User: The target is a TRAM domain-containing protein from a viral metagenome: MKGDRIQVRAIRGKEGSIVSRLPDGKIVLFSKIDPLSANIKINDVVEGEIMYDTSKYIVLKPNTIISTTEPILLEGQLHLDADGSAFVNIEENSINEYRGAIEDGKKVRVEI
The starting binder is a nanobody: QVQLVESGGGSVQAGGSLRLSCAASGQTSGINLWGWFRQAPGKEREGVAALIYLLLITYYADSVKGRFTVSLDNAKNTVYLQMNSLKPEDTALYYCAAAYASDDPPLSPSAYAYWGQGTQVTVSA

Structure prediction before any mutation:
């Protein structure tokens, strides 16, 4: 864990902070003593080194920031109601990695 | 091993200010948690202020918020506690503490592996 290099996606945390999460939900915080951390934007992919690892959180020292315009892809089941309405039931595990990059009420486009 | 030595304690009238210093020596590379604690006679040691170096996050006991400021000069391995608007109830023996890592809350004594000897702060009415 400490000393490992990982890639994570930057997401919005509490009070507008920029953080990430591992697939198991553990929070990843970016080291503020490294000036590169100030350049991280929501949805960037950050490669970095784990500097601090506890049961509650990780502190990552960023090494490389990869800005991306790629869409966030979520998986779910399409449901078609008899009244002509439709919705997609998004799988909980599909959302966890992107929590904080997705806001309630956000307009999205669905492809099938 | 890490050794911590506090200084800057003394006596001051209520409303006054003091600045405590804590110098660390020994194997100081990688210290990430710094804390200030205090203990009055007959009471349990309580967390006053703490700092997580890698995150530049500070924590304060409610009783000292807005009056005390913790800071770190990492190049000198020295943590400071600026105490303003001092009150008689701030009278205590003040301890510096340090740790490389902990799962415990930063204001909990259990978060820290290394402790100083303490410096006395006395605030008269």
How does it sit on the target?

Advisor: All structures and outcomes here are computed, not measured. Numbering is sequential along each chain, rather than by an antibody scheme.

In CDR2, the binder's Leu54 lies against the target's Ile33, Met51, Tyr52 and Val59, while its backbone hydrogen-bonds to Ser31 and the backbone of Lys32. Binder Tyr53 rests on target Ile33, Leu55 on Leu29 and Val59, and Leu56 on Lys32 and Ile33.

The target's Tyr52 also meets Asn32 and Leu33 of CDR1 and Ala101 of CDR3, and hydrogen-bonds with the backbone of binder Ser102. Next door, binder Asp103 bonds to the backbone of target Ser55. This design is the initial running best.

User: If Asp103→Thr goes into the binder, is the complex more or less stable?

Advisor: Much less stable, by prediction. Asp103 accepts a hydrogen bond from the backbone of target Ser55, whereas the threonine design has no reliable pose. A shorter, neutral side chain may be a poor stand-in for the carboxylate.

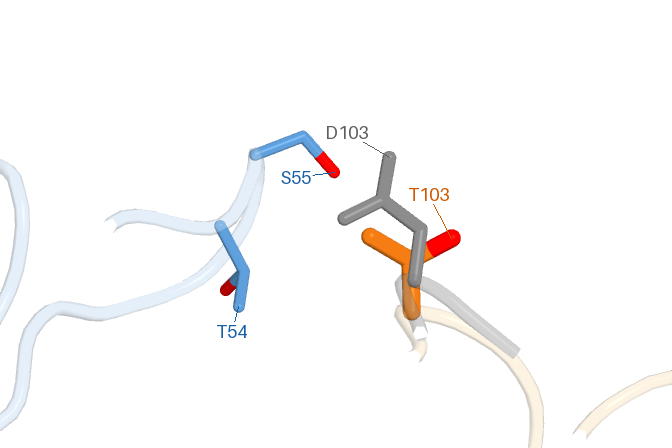
Asp103→Thr beside target Thr54 and Ser55, with the old side chain gray, the new one orange and target residues blue. In every panel, a dashed line is a polar contact in that particular model; the text counts only contacts that most of the models share.

User: Is the Tyr53→Glu/Leu55→Thr/Asp103→Leu version a better binder than the running best?

Advisor: No, it is predicted to be far poorer, with no dependable placement. The substitutions put polar groups where the binder covers target Ile33, Leu29 and Val59, and remove the side chain that bonds to Ser55. Their separate costs are unknown.

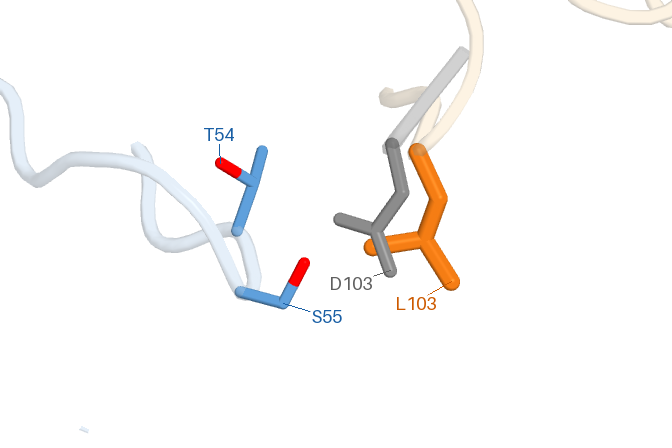
Asp103→Leu overlaid on the earlier pose, near target Thr54 and Ser55.

User: Does Leu55→Asn improve or worsen binding?

Advisor: It greatly worsens predicted binding. Leucine sits against the target's Leu29 and Val59, and with asparagine the pose becomes uncertain. The two are similar in size, so the likely problem is a polar amide facing hydrocarbon that offers it no hydrogen bonds.

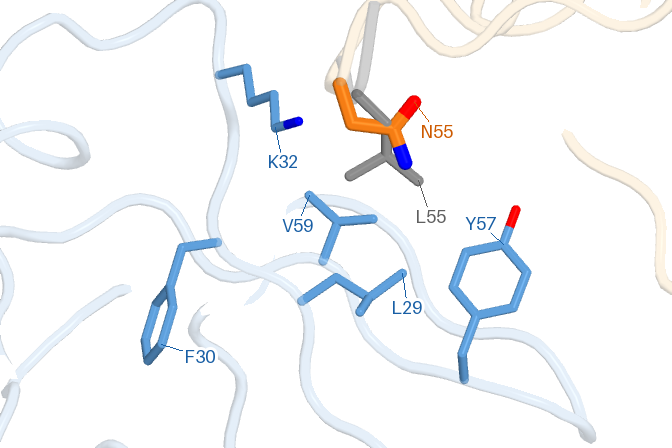
Leu55→Asn overlaid on the earlier pose, with target Leu29, Tyr57 and Val59.

User: What does Asp103→Phe do to the stability of the complex?

Advisor: The computed stability falls sharply, and no clear binding arrangement emerges. A phenyl ring cannot reproduce aspartate's bond to the backbone of target Ser55, and its bulk apparently offers nothing in return on this polar loop.

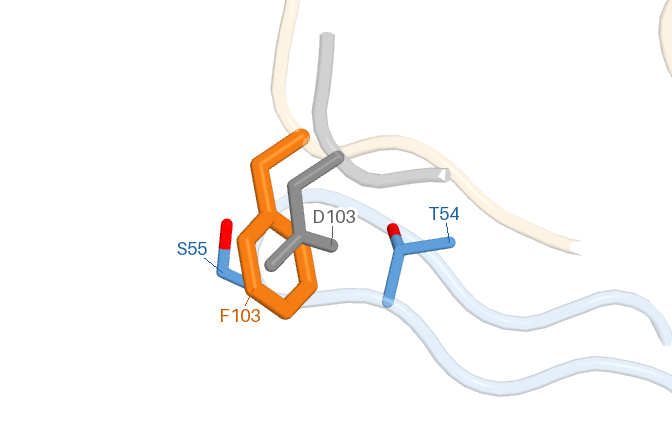
Asp103→Phe next to target Thr54 and Ser55.

User: Does Leu55→Arg make a better binder than the running best?

Advisor: No, a far poorer one in the prediction, without a trustworthy pose. Arginine brings a charge to the spot where leucine covers target Leu29 and Val59. Together with the asparagine result, this suggests the patch needs a nonpolar partner.

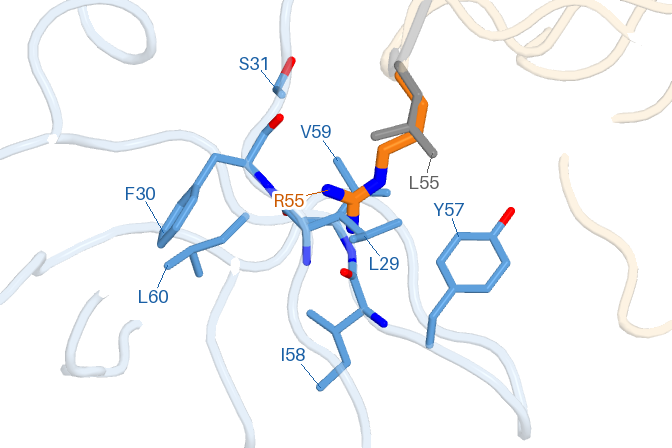
Leu55→Arg overlaid on the earlier pose, with target Leu29, Tyr57 and Val59.

User: Does Leu54→Tyr help or hurt binding?

Advisor: Neither; it looks neutral in the prediction. Tyrosine keeps the backbone bond with target Lys32 and the packing against Ile33, Met51 and Tyr52, but loses the Ser31 bond and the Val59 contact. Its broad ring may cover enough nonpolar surface to compensate. The running best keeps leucine.

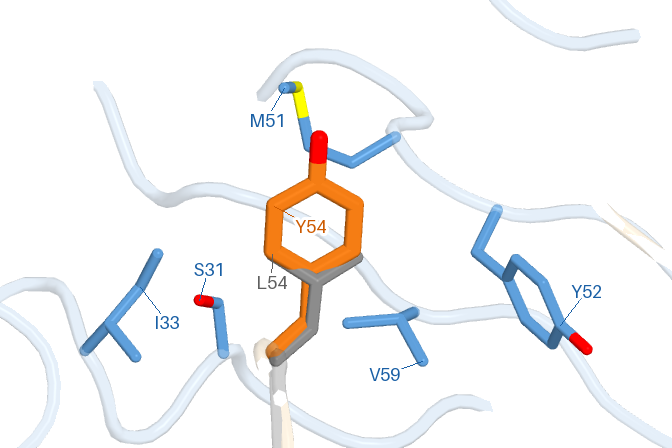
Leu54→Tyr among target Ser31, Ile33, Met51, Tyr52 and Val59.

User: With Ala101→Asn, is the complex more or less stable?

Advisor: More stable, as modelled. Like alanine, asparagine lies against target Tyr52, but it also hydrogen-bonds to the backbone of target Asp53, which a methyl group cannot do. That bond plausibly outweighs the contact that binder Leu33 loses with Tyr52. This design becomes the running best, and Asn101 is carried forward.

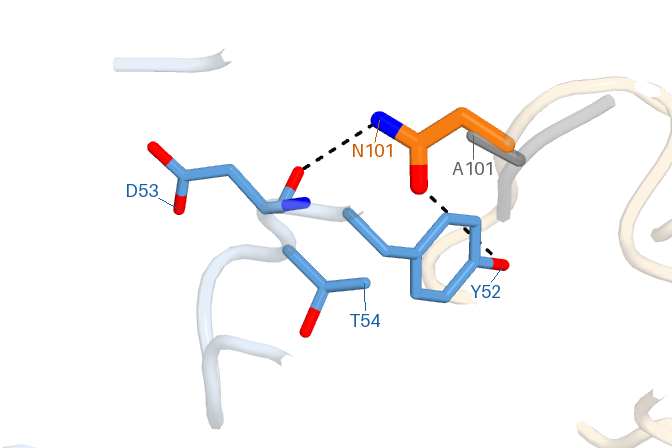
Ala101→Asn alongside target Tyr52, Asp53 and Thr54.

User: Is the Tyr53→Met version a better binder than the running best?

Advisor: No, it is expected to be poorer. Tyrosine rests against the target's Ile33, while methionine only grazes it. Being hydrophobic seems insufficient here; a flat, rigid ring probably covers the isoleucine better than a thin, flexible chain.

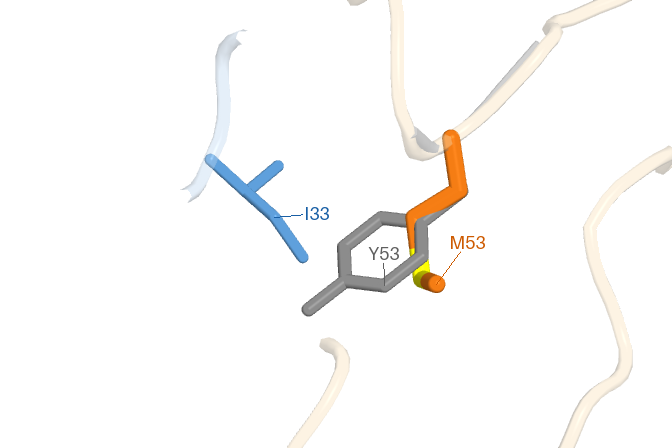
Tyr53→Met beside target Ile33.

User: Does Asn32→Gln/Tyr53→Val/Ser102→Arg improve or worsen binding?

Advisor: It worsens predicted binding severely, leaving the binder with no settled position. Binder Asn32 and Ser102 both adjoin target Tyr52, so longer side chains might crowd it, and valine offers target Ile33 less surface than tyrosine does. No single substitution can be blamed.

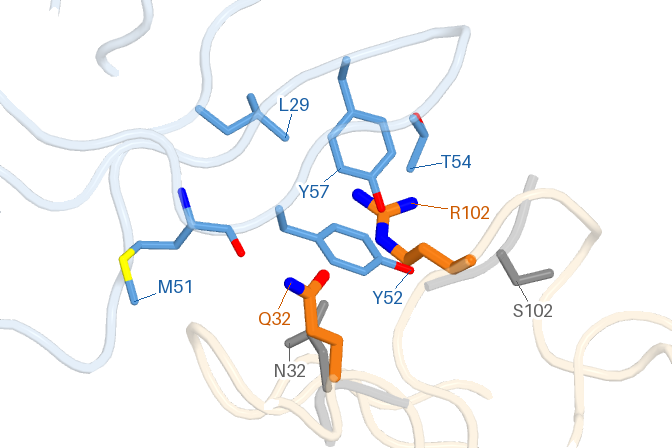
Ser102→Arg and Asn32→Gln overlaid on the earlier pose, around target Met51, Tyr52 and Thr54.

User: Does Asn32→Lys leave the complex more or less stable?

Advisor: Far less stable, according to the prediction. The compact, neutral asparagine sits against target Tyr52, and the lysine design finds no convincing pose. A long, charged side chain may be hard to accommodate beside that ring.

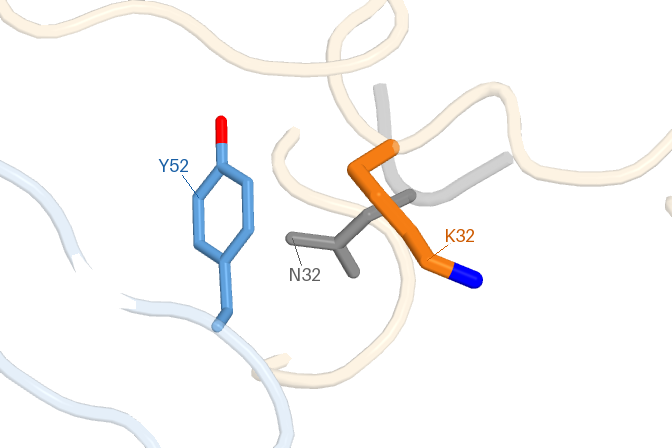
Asn32→Lys near target Tyr52.

User: Is Asn32→Phe/Ile52→Met/Leu54→His a better binder than the running best?

Advisor: No, its predicted binding is poorer. Phe32 keeps the contact with target Tyr52 and adds Val59, while Met52, like the isoleucine, only brushes target Tyr57. His54 still bonds to target Ser31 and Lys32 and touches Ile33, but gives up leucine's contacts with Met51 and Val59. That lost nonpolar packing is a plausible cause, though it is not isolated.

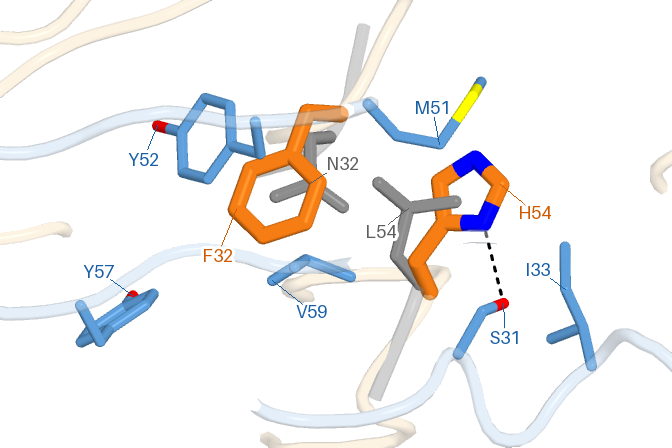
Leu54→His and Asn32→Phe with target Ser31, Ile33, Met51, Tyr52 and Val59.

User: Does Ile52→Leu/Leu54→Arg/Leu55→Tyr help or hurt binding?

Advisor: It hurts badly in the prediction, and the pose is unresolved. In the running best, binder Ile52 hardly reaches target Tyr57, but Leu54 covers target Ile33, Met51 and Val59, and Leu55 covers Leu29, Tyr57 and Val59. Adding charge and bulk to this nonpolar cluster could disrupt it, although the three effects cannot be separated.

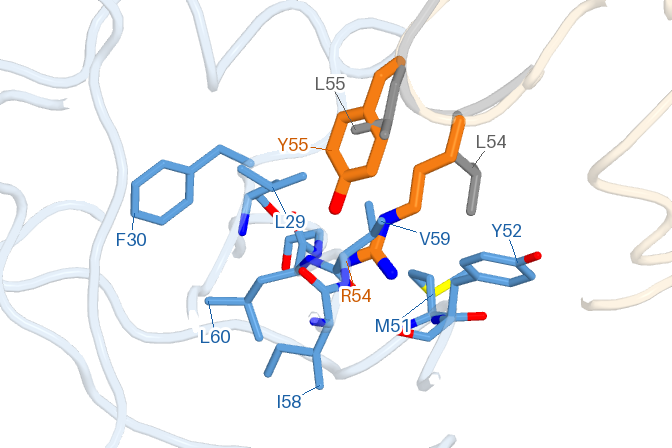
Leu54→Arg and Leu55→Tyr overlaid on the earlier pose, with target Leu29, Met51, Tyr52 and Val59.

User: If Tyr53→Asp goes in, is the complex more or less stable?

Advisor: It is computed to be much less stable, with no reliable pose. A short, charged side chain replaces the ring lying on target Ile33. As with methionine, lost coverage is a likely cost, and charge beside a nonpolar residue may add to it.

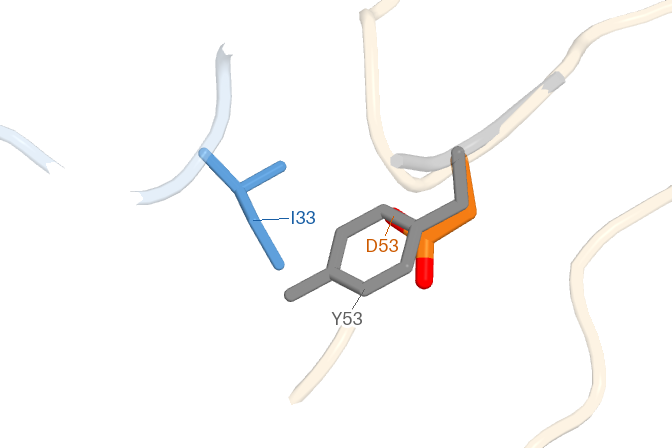
Tyr53→Asp overlaid on the earlier pose, beside target Ile33.

User: Is the Ser102→Tyr version a better binder than the running best?

Advisor: No, it is modelled as far poorer and cannot be placed with confidence. Ser102 bonds to target Tyr52 through its backbone, which tyrosine also has, so that contact alone does not explain the result. The large ring may crowd the site or reshape CDR3.

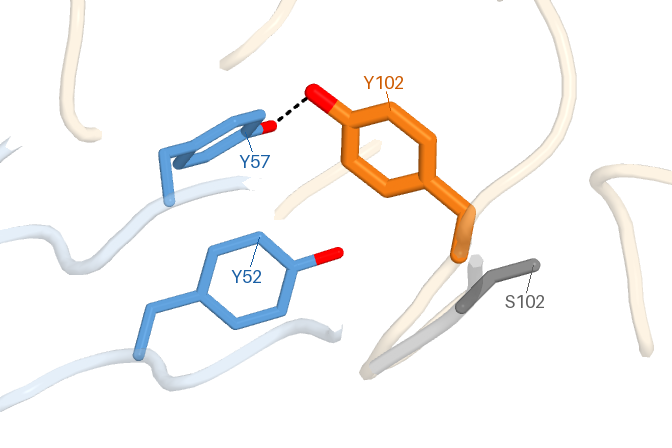
Ser102→Tyr near target Tyr52 and Tyr57.

User: Does Asn32→Asp/Leu54→Val/Asp103→Leu improve or worsen binding?

Advisor: It worsens the expected binding greatly, and no credible pose remains. The design puts a charge beside target Tyr52, shortens the side chain spanning Ile33, Met51 and Val59, and removes the carboxylate that bonds to Ser55. Any of these could contribute.

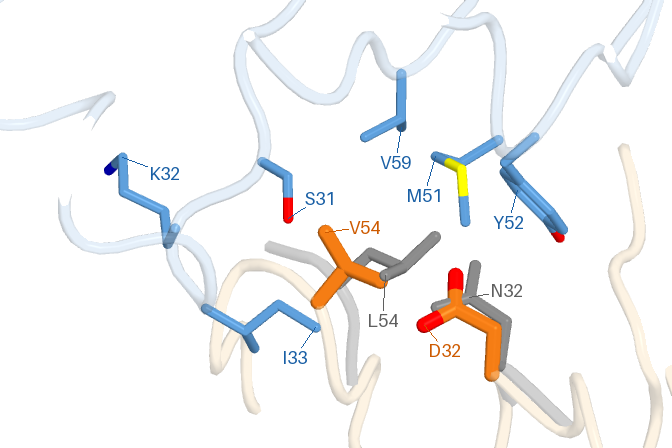
Leu54→Val and Asn32→Asp overlaid on the earlier pose, with target Ile33, Met51, Tyr52 and Val59.

User: What does Asp103→His do to the stability of the complex?

Advisor: Predicted stability drops steeply, and the binder's placement becomes uncertain. In the running best, Asp103 nestles against target Thr54 and Ser55 and bonds to the latter's backbone. Histidine can form hydrogen bonds, yet fares like threonine and phenylalanine, suggesting that aspartate's particular shape and charge matter.

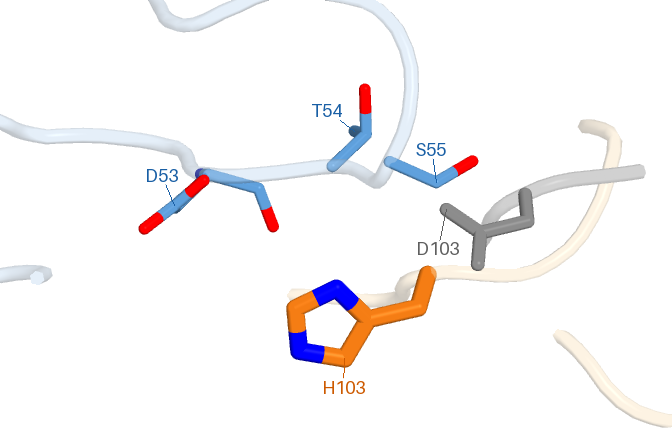
Asp103→His beside target Asp53, Thr54 and Ser55.

User: Is Ile52→Leu/Ile57→Lys/Ala111→Ser a better binder than the running best?

Advisor: Yes, it is predicted to be far better and becomes the running best. Binder Leu52 presses against target Tyr52, where isoleucine only skimmed Tyr57. Binder positions 57 and 111 make no consistent target contact before or after.

Elsewhere, binder Asn32 gains a hydrogen bond to the backbone of target Met51, Leu54 regains contact with Tyr52, and Asp103 adds a bond to Ser55. Leucine's different branching may help the loops settle, but indirect effects of the other substitutions are possible, so the credit belongs to the set.

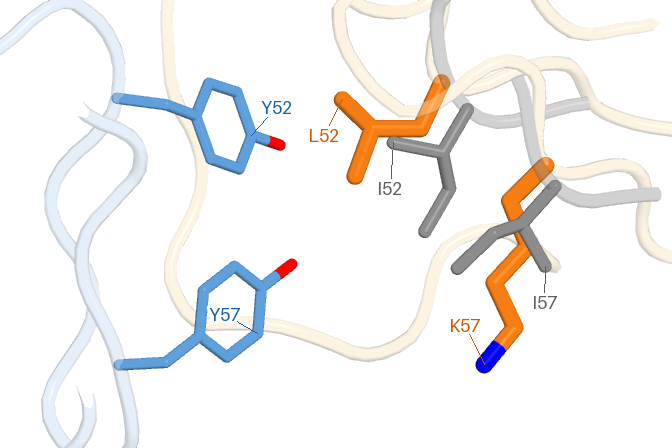
Ile52→Leu and Ile57→Lys with target Tyr52 and Tyr57.

User: Which design is best overall?

Advisor: The one carrying Ile52→Leu/Ile57→Lys/Ala101→Asn/Ala111→Ser: QVQLVESGGGSVQAGGSLRLSCAASGQTSGINLWGWFRQAPGKEREGVAALLYLLLKTYYADSVKGRFTVSLDNAKNTVYLQMNSLKPEDTALYYCAAAYNSDDPPLSPSSYAYWGQGTQVTVSA

Its predicted binding is far better than the starting design's, though the modelled interface is only moderately confident. It also reaches target Lys2, through the backbone of binder Tyr100 and through packing by Asn101.

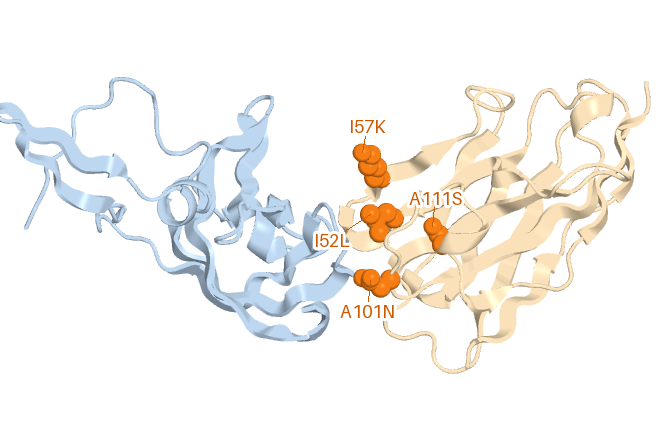
The whole final complex, with the target pale blue, the binder pale orange and side chains that differ from the start as orange spheres.

User: What does this target want from a binder?

Advisor: The predictions favor nonpolar CDR2 side chains over the target's Leu29, Ile33, Met51 and Val59. That means the binder's tyrosine ring at 53, leucine at 55, and leucine or tyrosine at 54, where the backbone also bonds to target Lys32. Leu56 contributes contacts but is untested.

Around target Tyr52, they favor compact binder residues: asparagine at 32, serine at 102, and asparagine at 101 to reach the backbone of target Asp53. Leucine at binder position 52 fits there too, with support only as part of a combination. The target's Ser55 loop is best served by aspartate at 103.

They argue against polar or charged replacements at binder position 55, methionine or aspartate at 53, lysine at 32, a bulky ring at 102, and giving up Asp103.